Q: The target is the uncharacterized 11.3 kDa protein in the lys 3' region of Haemophilus phage HP1.

Target sequence: MEKTQAQSLLEKLTGNLKDSVTLNVAGVDFTFIRDNAAYDQMLNDIESNNKVTPIKDYLLAIVAREQKEALLEIIHVPTLAAQLAAKVNEVFVPEIQITVKN

Starting minibinder, 88 residues: SIAATRARLREELRAVREYRRQLRELGDDSAEGRRLRSLFAKLQARIEKLLRQPDEDLDIEEVAVVNFTFEQWSKQVRPYIRAVRAAQ

Predicted starting complex, target first:
């Protein structure tokens, strides 16, 4: 059975998306694991009011389990959570070009 | 730099105003449409507040949160607007 157009598109998108990303933070490497449900939860929590806390919770939820304590020691540095999450999501939440065809 | 930061905030403000205009023009009364209109109204107010702060008082932590929030909500609103227009 030949693949549908939708199946081919899905394979292209998933083949271009990494399941993990490693960022160097002041000489220390942190690895984050893709978790789309955690991302969705973060978006919902930002809506409800705690502006930086949902971002911190997201990063702590997706960091490699053995690195969570290390991340906790630095996650409260001003601006760090927002900057890390932005870099992580450049990989996990890529901008897909969508155009209207007539 | 502070100048680059303010320039970015002004670009984001222009985009937020355009998203709000597009969301109003859709005329949809769905729960998702109402949520996005509320989110972008709040984001606009946050950006405007930052742009009123003098350089020595600029809340850099809030800038970082606003920049992140703008990027994430932009990724959500653009497909939504396209999908609603396609269904109309």

How does this design sit?

A: Mostly on its third helix. There Phe68 nestles among target Met42, Ile46, Ile55, Ala85 and Ala86, Val65 lies against target Lys51 and Val52, Gln72 hydrogen-bonds to target Tyr39, and Trp73 covers target Leu43. From the second helix, Arg35 and Leu39 reach target Glu47. All structures and binding changes here are computed predictions, not experimental observations.

Q: What does aspartate in place of the binder's Ile60 do?

A: Predicted binding is improved, and this variant becomes the parent, the design that further mutations build on. Either residue only grazes target Thr79, so direct contacts don't explain the gain. Elsewhere, binder Arg35 gains a hydrogen bond to target Asn44, and binder Gln76 meets target Leu43.

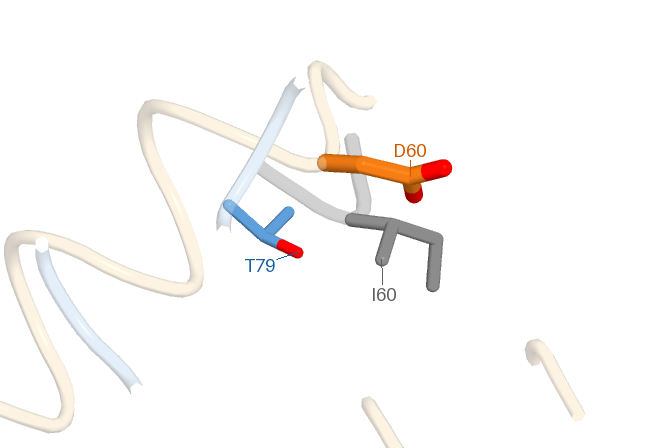
Aspartate (orange) in place of binder Ile60 (gray), with target Thr79 (blue). Each close-up shows one of several predicted models, with close polar atoms joined by dashes; the text goes by what most predictions agree on, which may be fewer bonds.

Q: And tyrosine in place of Arg46, in the second helix?

A: That is predicted to be neutral, so the parent stays. Tyrosine keeps arginine's hydrogen bond to target Asn50 and spreads onto Ser48 and Asn49 in the same target loop. Binder Arg35 loses its salt bridge to target Glu47, which may offset the added contact.

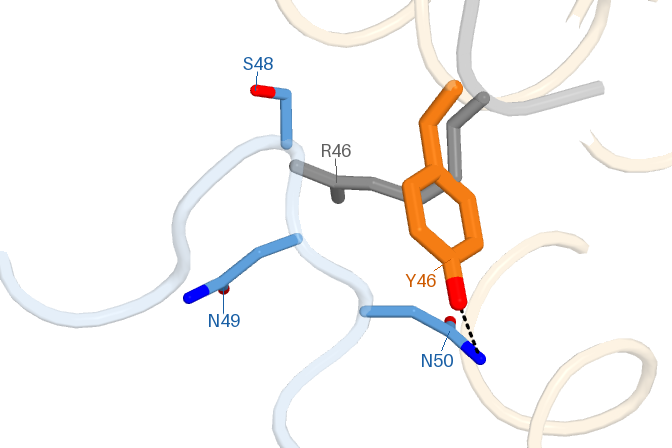
Tyrosine in place of binder Arg46, with target Ser48, Asn49 and Asn50.

Q: What about histidine in place of Gln72?

A: Predicted binding is much weaker. In the parent, glutamine hydrogen-bonds to both Tyr39 and Asn89 of the target. Histidine keeps the first bond and the contact with target Leu43, but loses the second bond. A rigid ring probably cannot position its polar atoms as the flexible amide does.

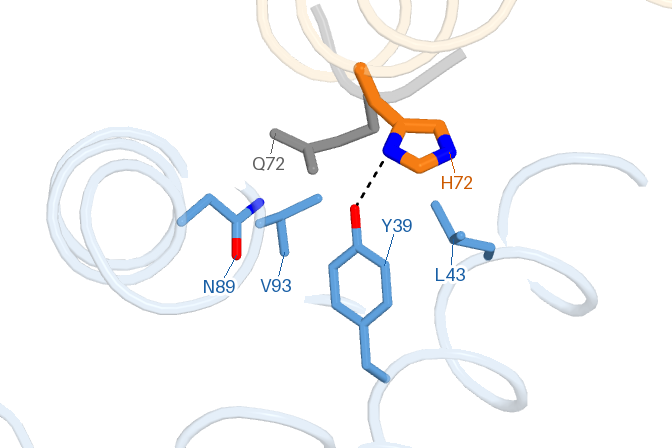
Histidine in place of binder Gln72, with target Tyr39, Leu43, Asn89 and Val93.

Q: How about serine in place of Glu71 together with tyrosine in place of Trp73?

A: The pair gives a predicted loss. Glutamate only brushes target Ala86, and serine has no lasting partner. At binder position 73, the ring moves from target Leu43 to target Ile46. Uncovering that leucine may be costly, but this variant cannot separate the two mutations.

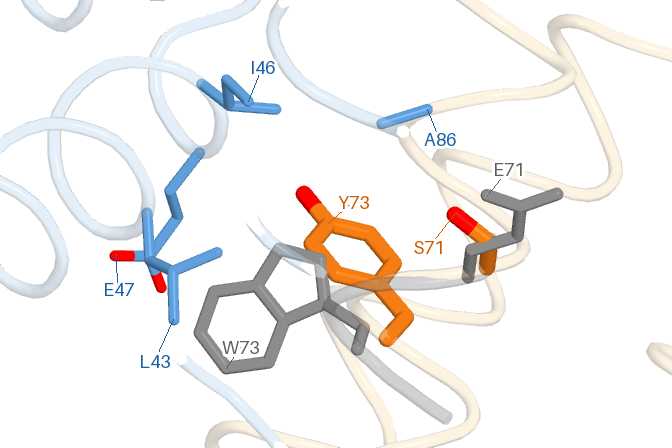
Serine and tyrosine in place of binder Glu71 and Trp73, with target Leu43, Ile46, Glu47 and Ala86.

Q: What happens with aspartate in place of Leu39?

A: Predicted binding is reduced. Leucine rests against target Glu47, whereas aspartate makes no stable contact, and binder Arg35 loses its salt bridge to that glutamate. Repulsion between two nearby carboxylates is a plausible cause.

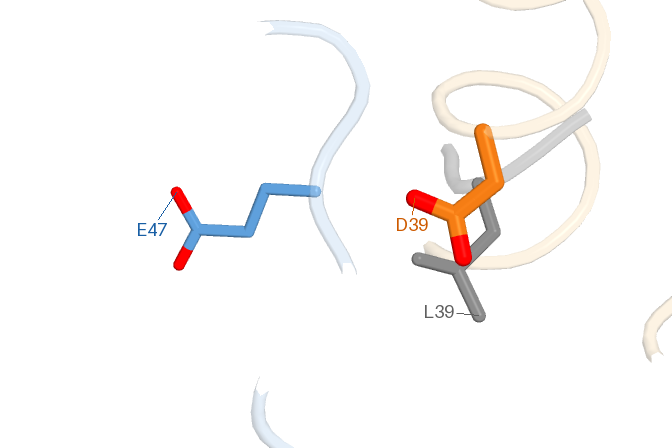
Aspartate in place of binder Leu39, with target Glu47.

Q: And leucine in place of Val65?

A: Predicted binding is essentially unchanged, and valine stays. Both side chains touch target Lys51 and Val52, but leucine trades target Ile55 for target Asn50. This parent seems to accommodate the longer side chain without profiting from it.

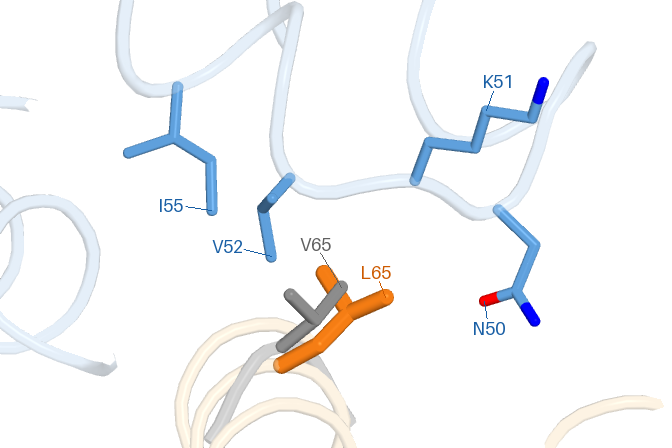
Leucine in place of binder Val65, with target Asn50, Lys51, Val52 and Ile55.

Q: What does valine in place of Arg82 do?

A: It is predicted to be neutral and is not kept. In the parent, this arginine near the end of the third helix only skims target Glu95 and Ile96. Valine has no regular contact, so apparently little is at stake.

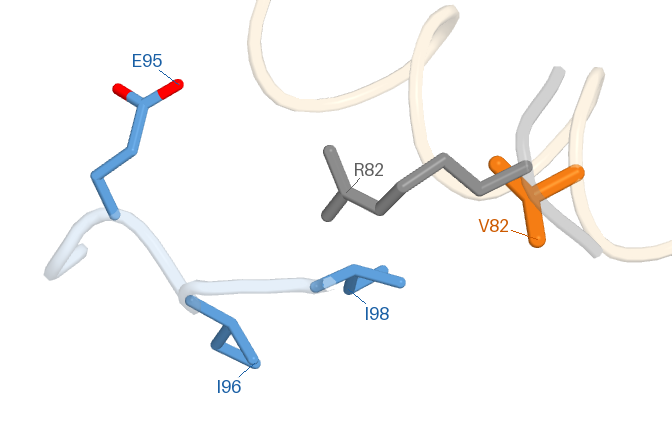
Valine in place of binder Arg82, with target Glu95, Ile96 and Ile98.

Q: How does aspartate in place of Ala64 fare?

A: It brings a large predicted loss. Alanine, on the third helix, sits against target Thr79, and aspartate reaches target Ala82 as well. More contact need not help: a carboxylate in such close quarters probably sheds water without finding a compensating partner.

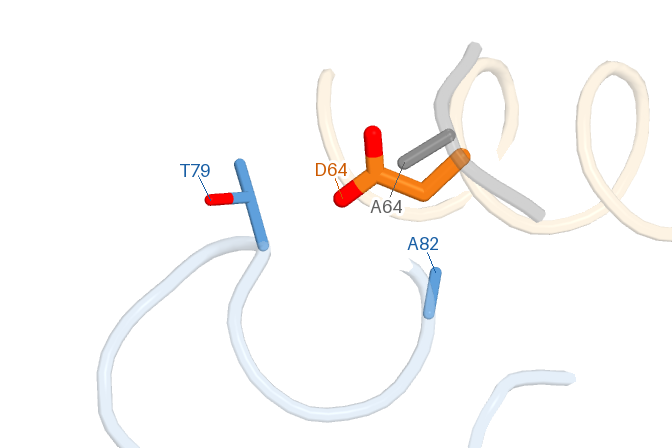
Aspartate in place of binder Ala64, with target Thr79 and Ala82.

Q: What about leucine in place of Thr69?

A: Predicted binding is weaker. Both residues touch target Ile46, so the extra hydrophobic bulk finds no new partner. Neighbouring binder Phe68 loses its own contact with that isoleucine, though the contacts give no clear cause for the loss.

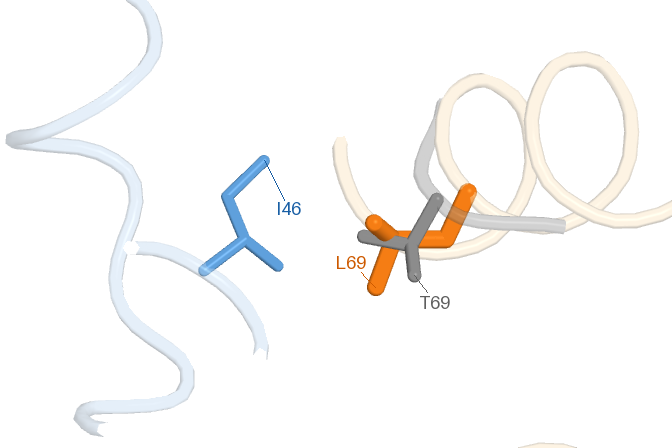
Leucine in place of binder Thr69, with target Ile46.

Q: And tyrosine in place of Trp73 by itself?

A: It is predicted to be deleterious. Tryptophan lies on target Leu43, while tyrosine makes only glancing contact with target Ile46 and Glu47. In this parent the smaller ring seems poorly seated, and it produces a loss even without the serine at binder position 71.

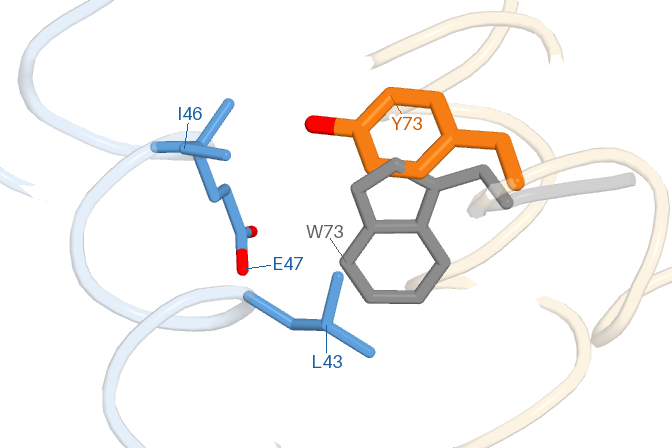
Tyrosine in place of binder Trp73, with target Leu43, Ile46 and Glu47.

Q: What happens with tyrosine in place of both Thr69 and Trp73?

A: Predicted binding is stronger, and this becomes the parent. Where threonine touches only target Ile46, binder Tyr69 adds target Ile55 and a hydrogen bond to the backbone of target Met42. Binder Tyr73 now lies against target Leu43 and Ile46 and hydrogen-bonds to that leucine's backbone. The binder's Lys42, Leu43 and Arg46 also close around target Ile46.

Since binder Tyr73 alone is unfavorable, its neighbour one helical turn away may help seat it. No variant has binder Tyr69 alone, so the gain belongs to the pair.

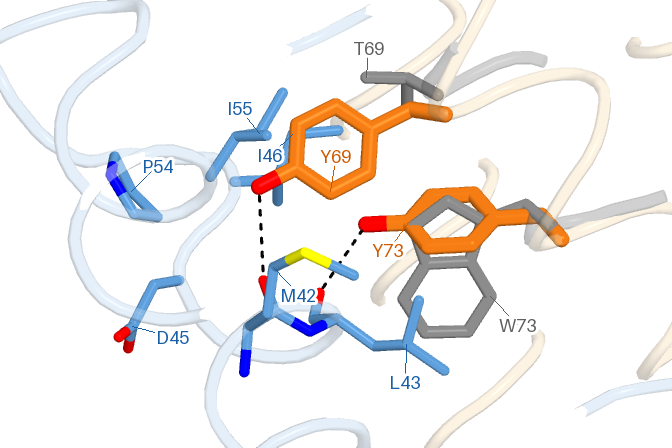
Tyrosines in place of binder Thr69 and Trp73, with target Met42, Leu43, Ile46 and Ile55.

Q: How about methionine in place of Asp60?

A: There is a predicted gain, and methionine joins both tyrosines in the new parent. Like aspartate, it hardly reaches target Thr79. Binder Arg46 gains a hydrogen bond to target Asn50, but local contacts don't explain the preference.

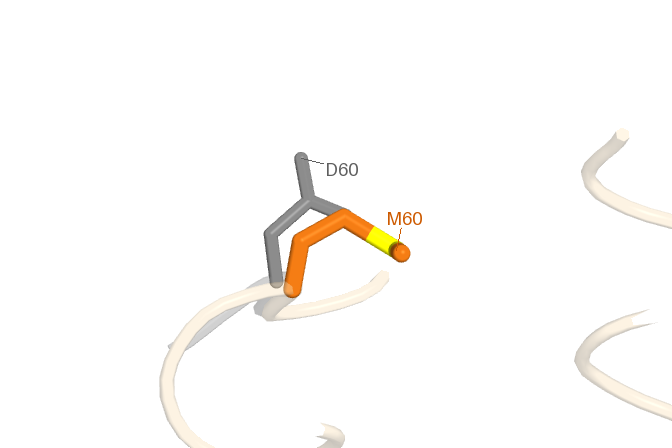
Methionine in place of binder Asp60.

Q: What of phenylalanine in place of Glu61 with isoleucine in place of Gln72?

A: Predicted binding is greatly reduced. In the parent, the glutamate sits at the fringe of target Val52, Pro78 and Thr79, and the glutamine hydrogen-bonds to target Tyr39. The variant cannot be placed reliably on the target, so its contacts are unknown, and neither mutation can be singled out.

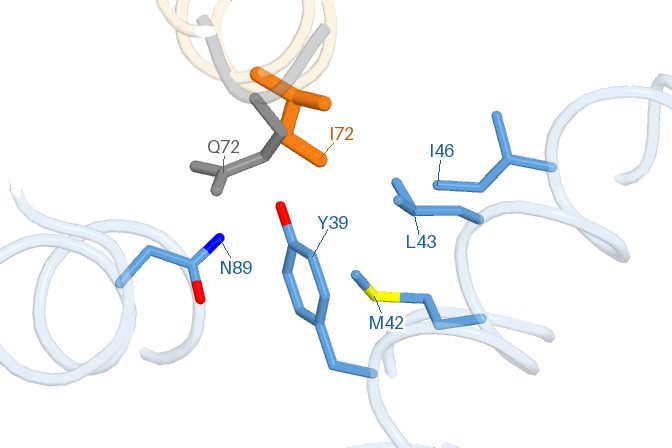
Isoleucine in place of binder Gln72, with target Tyr39, Met42, Leu43, Ile46 and Asn89.

Q: And leucine in place of Tyr69?

A: The predicted loss is large. Leucine still touches target Ile46 but has no hydroxyl to bond with the backbone of target Met42. Binder Lys42 also loses target Ile46 and its salt bridge to target Glu47. This suggests the site needs tyrosine's reach and polar tip as well as hydrophobic surface.

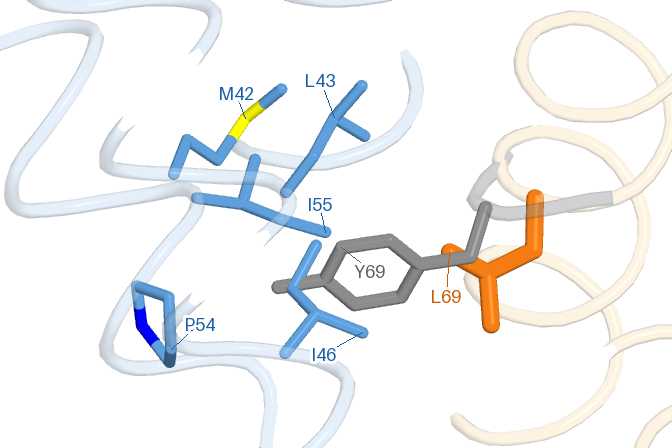
Leucine in place of binder Tyr69, with target Met42, Leu43, Ile46, Pro54 and Ile55.

Q: What if arginine in place of Ala7 accompanies leucine in place of Tyr69?

A: Predicted binding is again much weaker than the parent's. Binder position 7, in the first helix, has no persistent target contact with either side chain. The bond to target Met42 disappears and the binder shifts, so the leucine is probably explanation enough.

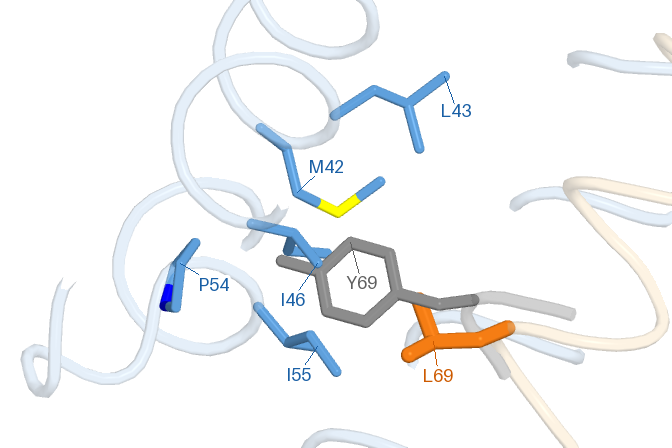
Leucine in place of binder Tyr69, with target Met42, Leu43, Ile46, Pro54 and Ile55.

Q: What does leucine in place of Val65 do in the current parent?

A: Here it is predicted to be strongly deleterious. Valine touches target Lys51, Val52 and Ile55, of which leucine keeps only Val52. The binder's Lys42, Leu43 and Arg46 all come away from target Ile46. The same mutation is neutral in the earlier parent, so the arrangement around the tyrosines may leave less room for extra bulk.

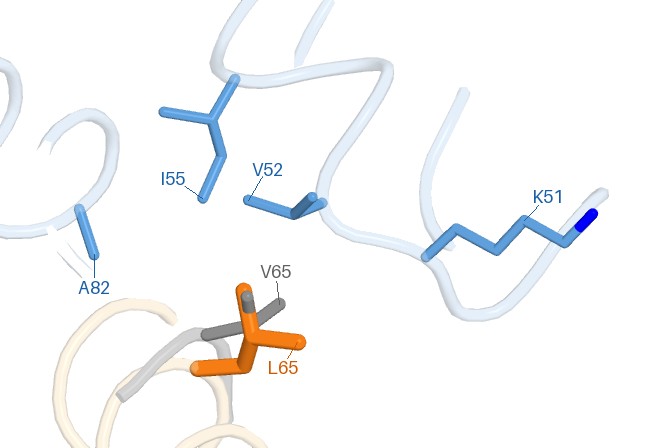
Leucine in place of binder Val65, with target Lys51, Val52, Ile55 and Ala82.

Q: And isoleucine in place of Gln72 on its own?

A: Predicted binding is far weaker. Isoleucine touches target Leu43 and Ile46, but cannot make glutamine's hydrogen bond to target Tyr39, and the binder changes position. Taken with the histidine variant, this suggests that both the polarity and the shape of glutamine matter.

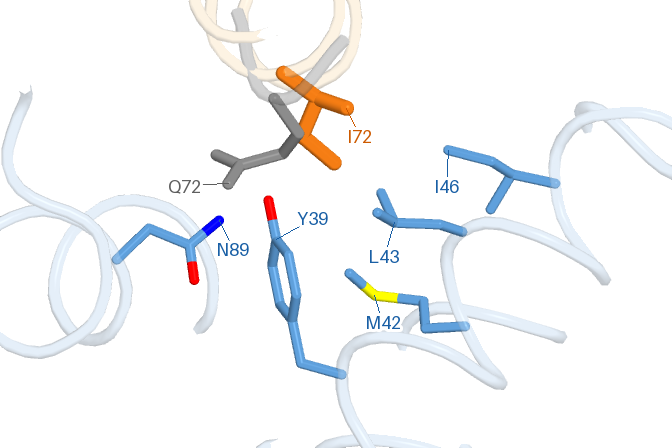
Isoleucine in place of binder Gln72, with target Tyr39, Met42, Leu43, Ile46 and Asn89.

Q: What about histidine in place of Phe68?

A: That gives a large predicted loss. Phenylalanine spans target Met42, Ile55, Ala85 and Ala86, whereas histidine loses both alanines. The smaller, more polar ring probably fills this hydrophobic pocket poorly.

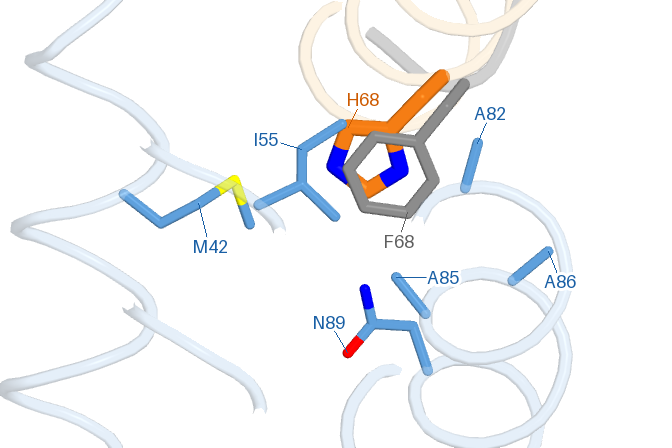
Histidine in place of binder Phe68, with target Met42, Ile55, Ala85 and Ala86.

Q: Which design comes out best overall?

A: The one with methionine in place of Ile60 and tyrosine in place of both Thr69 and Trp73. Its predicted binding is much stronger than the starting design's, and its interface is modelled with confidence.

Final sequence: SIAATRARLREELRAVREYRRQLRELGDDSAEGRRLRSLFAKLQARIEKLLRQPDEDLDMEEVAVVNFYFEQYSKQVRPYIRAVRAAQ

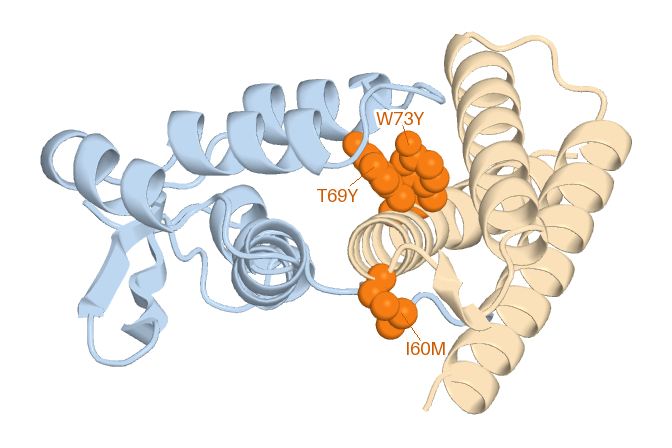
The final complex, with the target pale blue, the binder pale orange and side chains that differ from the start as orange spheres.

Q: So what does this target want from a binder?

A: The predictions favor a helix presenting Phe68 to the target's hydrophobic pocket, Gln72 to target Tyr39, and Tyr69 and Tyr73 together, their rings against target Ile46 and their hydroxyls bonded to the backbone of target Met42 and Leu43. Beside these, they favor compact nonpolar residues, the binder's Ala64 and Val65. Methionine does best at binder position 60, for unclear reasons. Around this core, binder Lys42, Asp59 and Arg78 form modelled salt bridges with target Glu47, Lys51 and Glu95 respectively, though no variant tests them.

In the binder, the predictions argue against aspartate at 39 or 64, histidine at 68, histidine or isoleucine at 72, leucine at 69, tyrosine at 73 without its partner at 69, and leucine at 65 in the design carrying both tyrosines.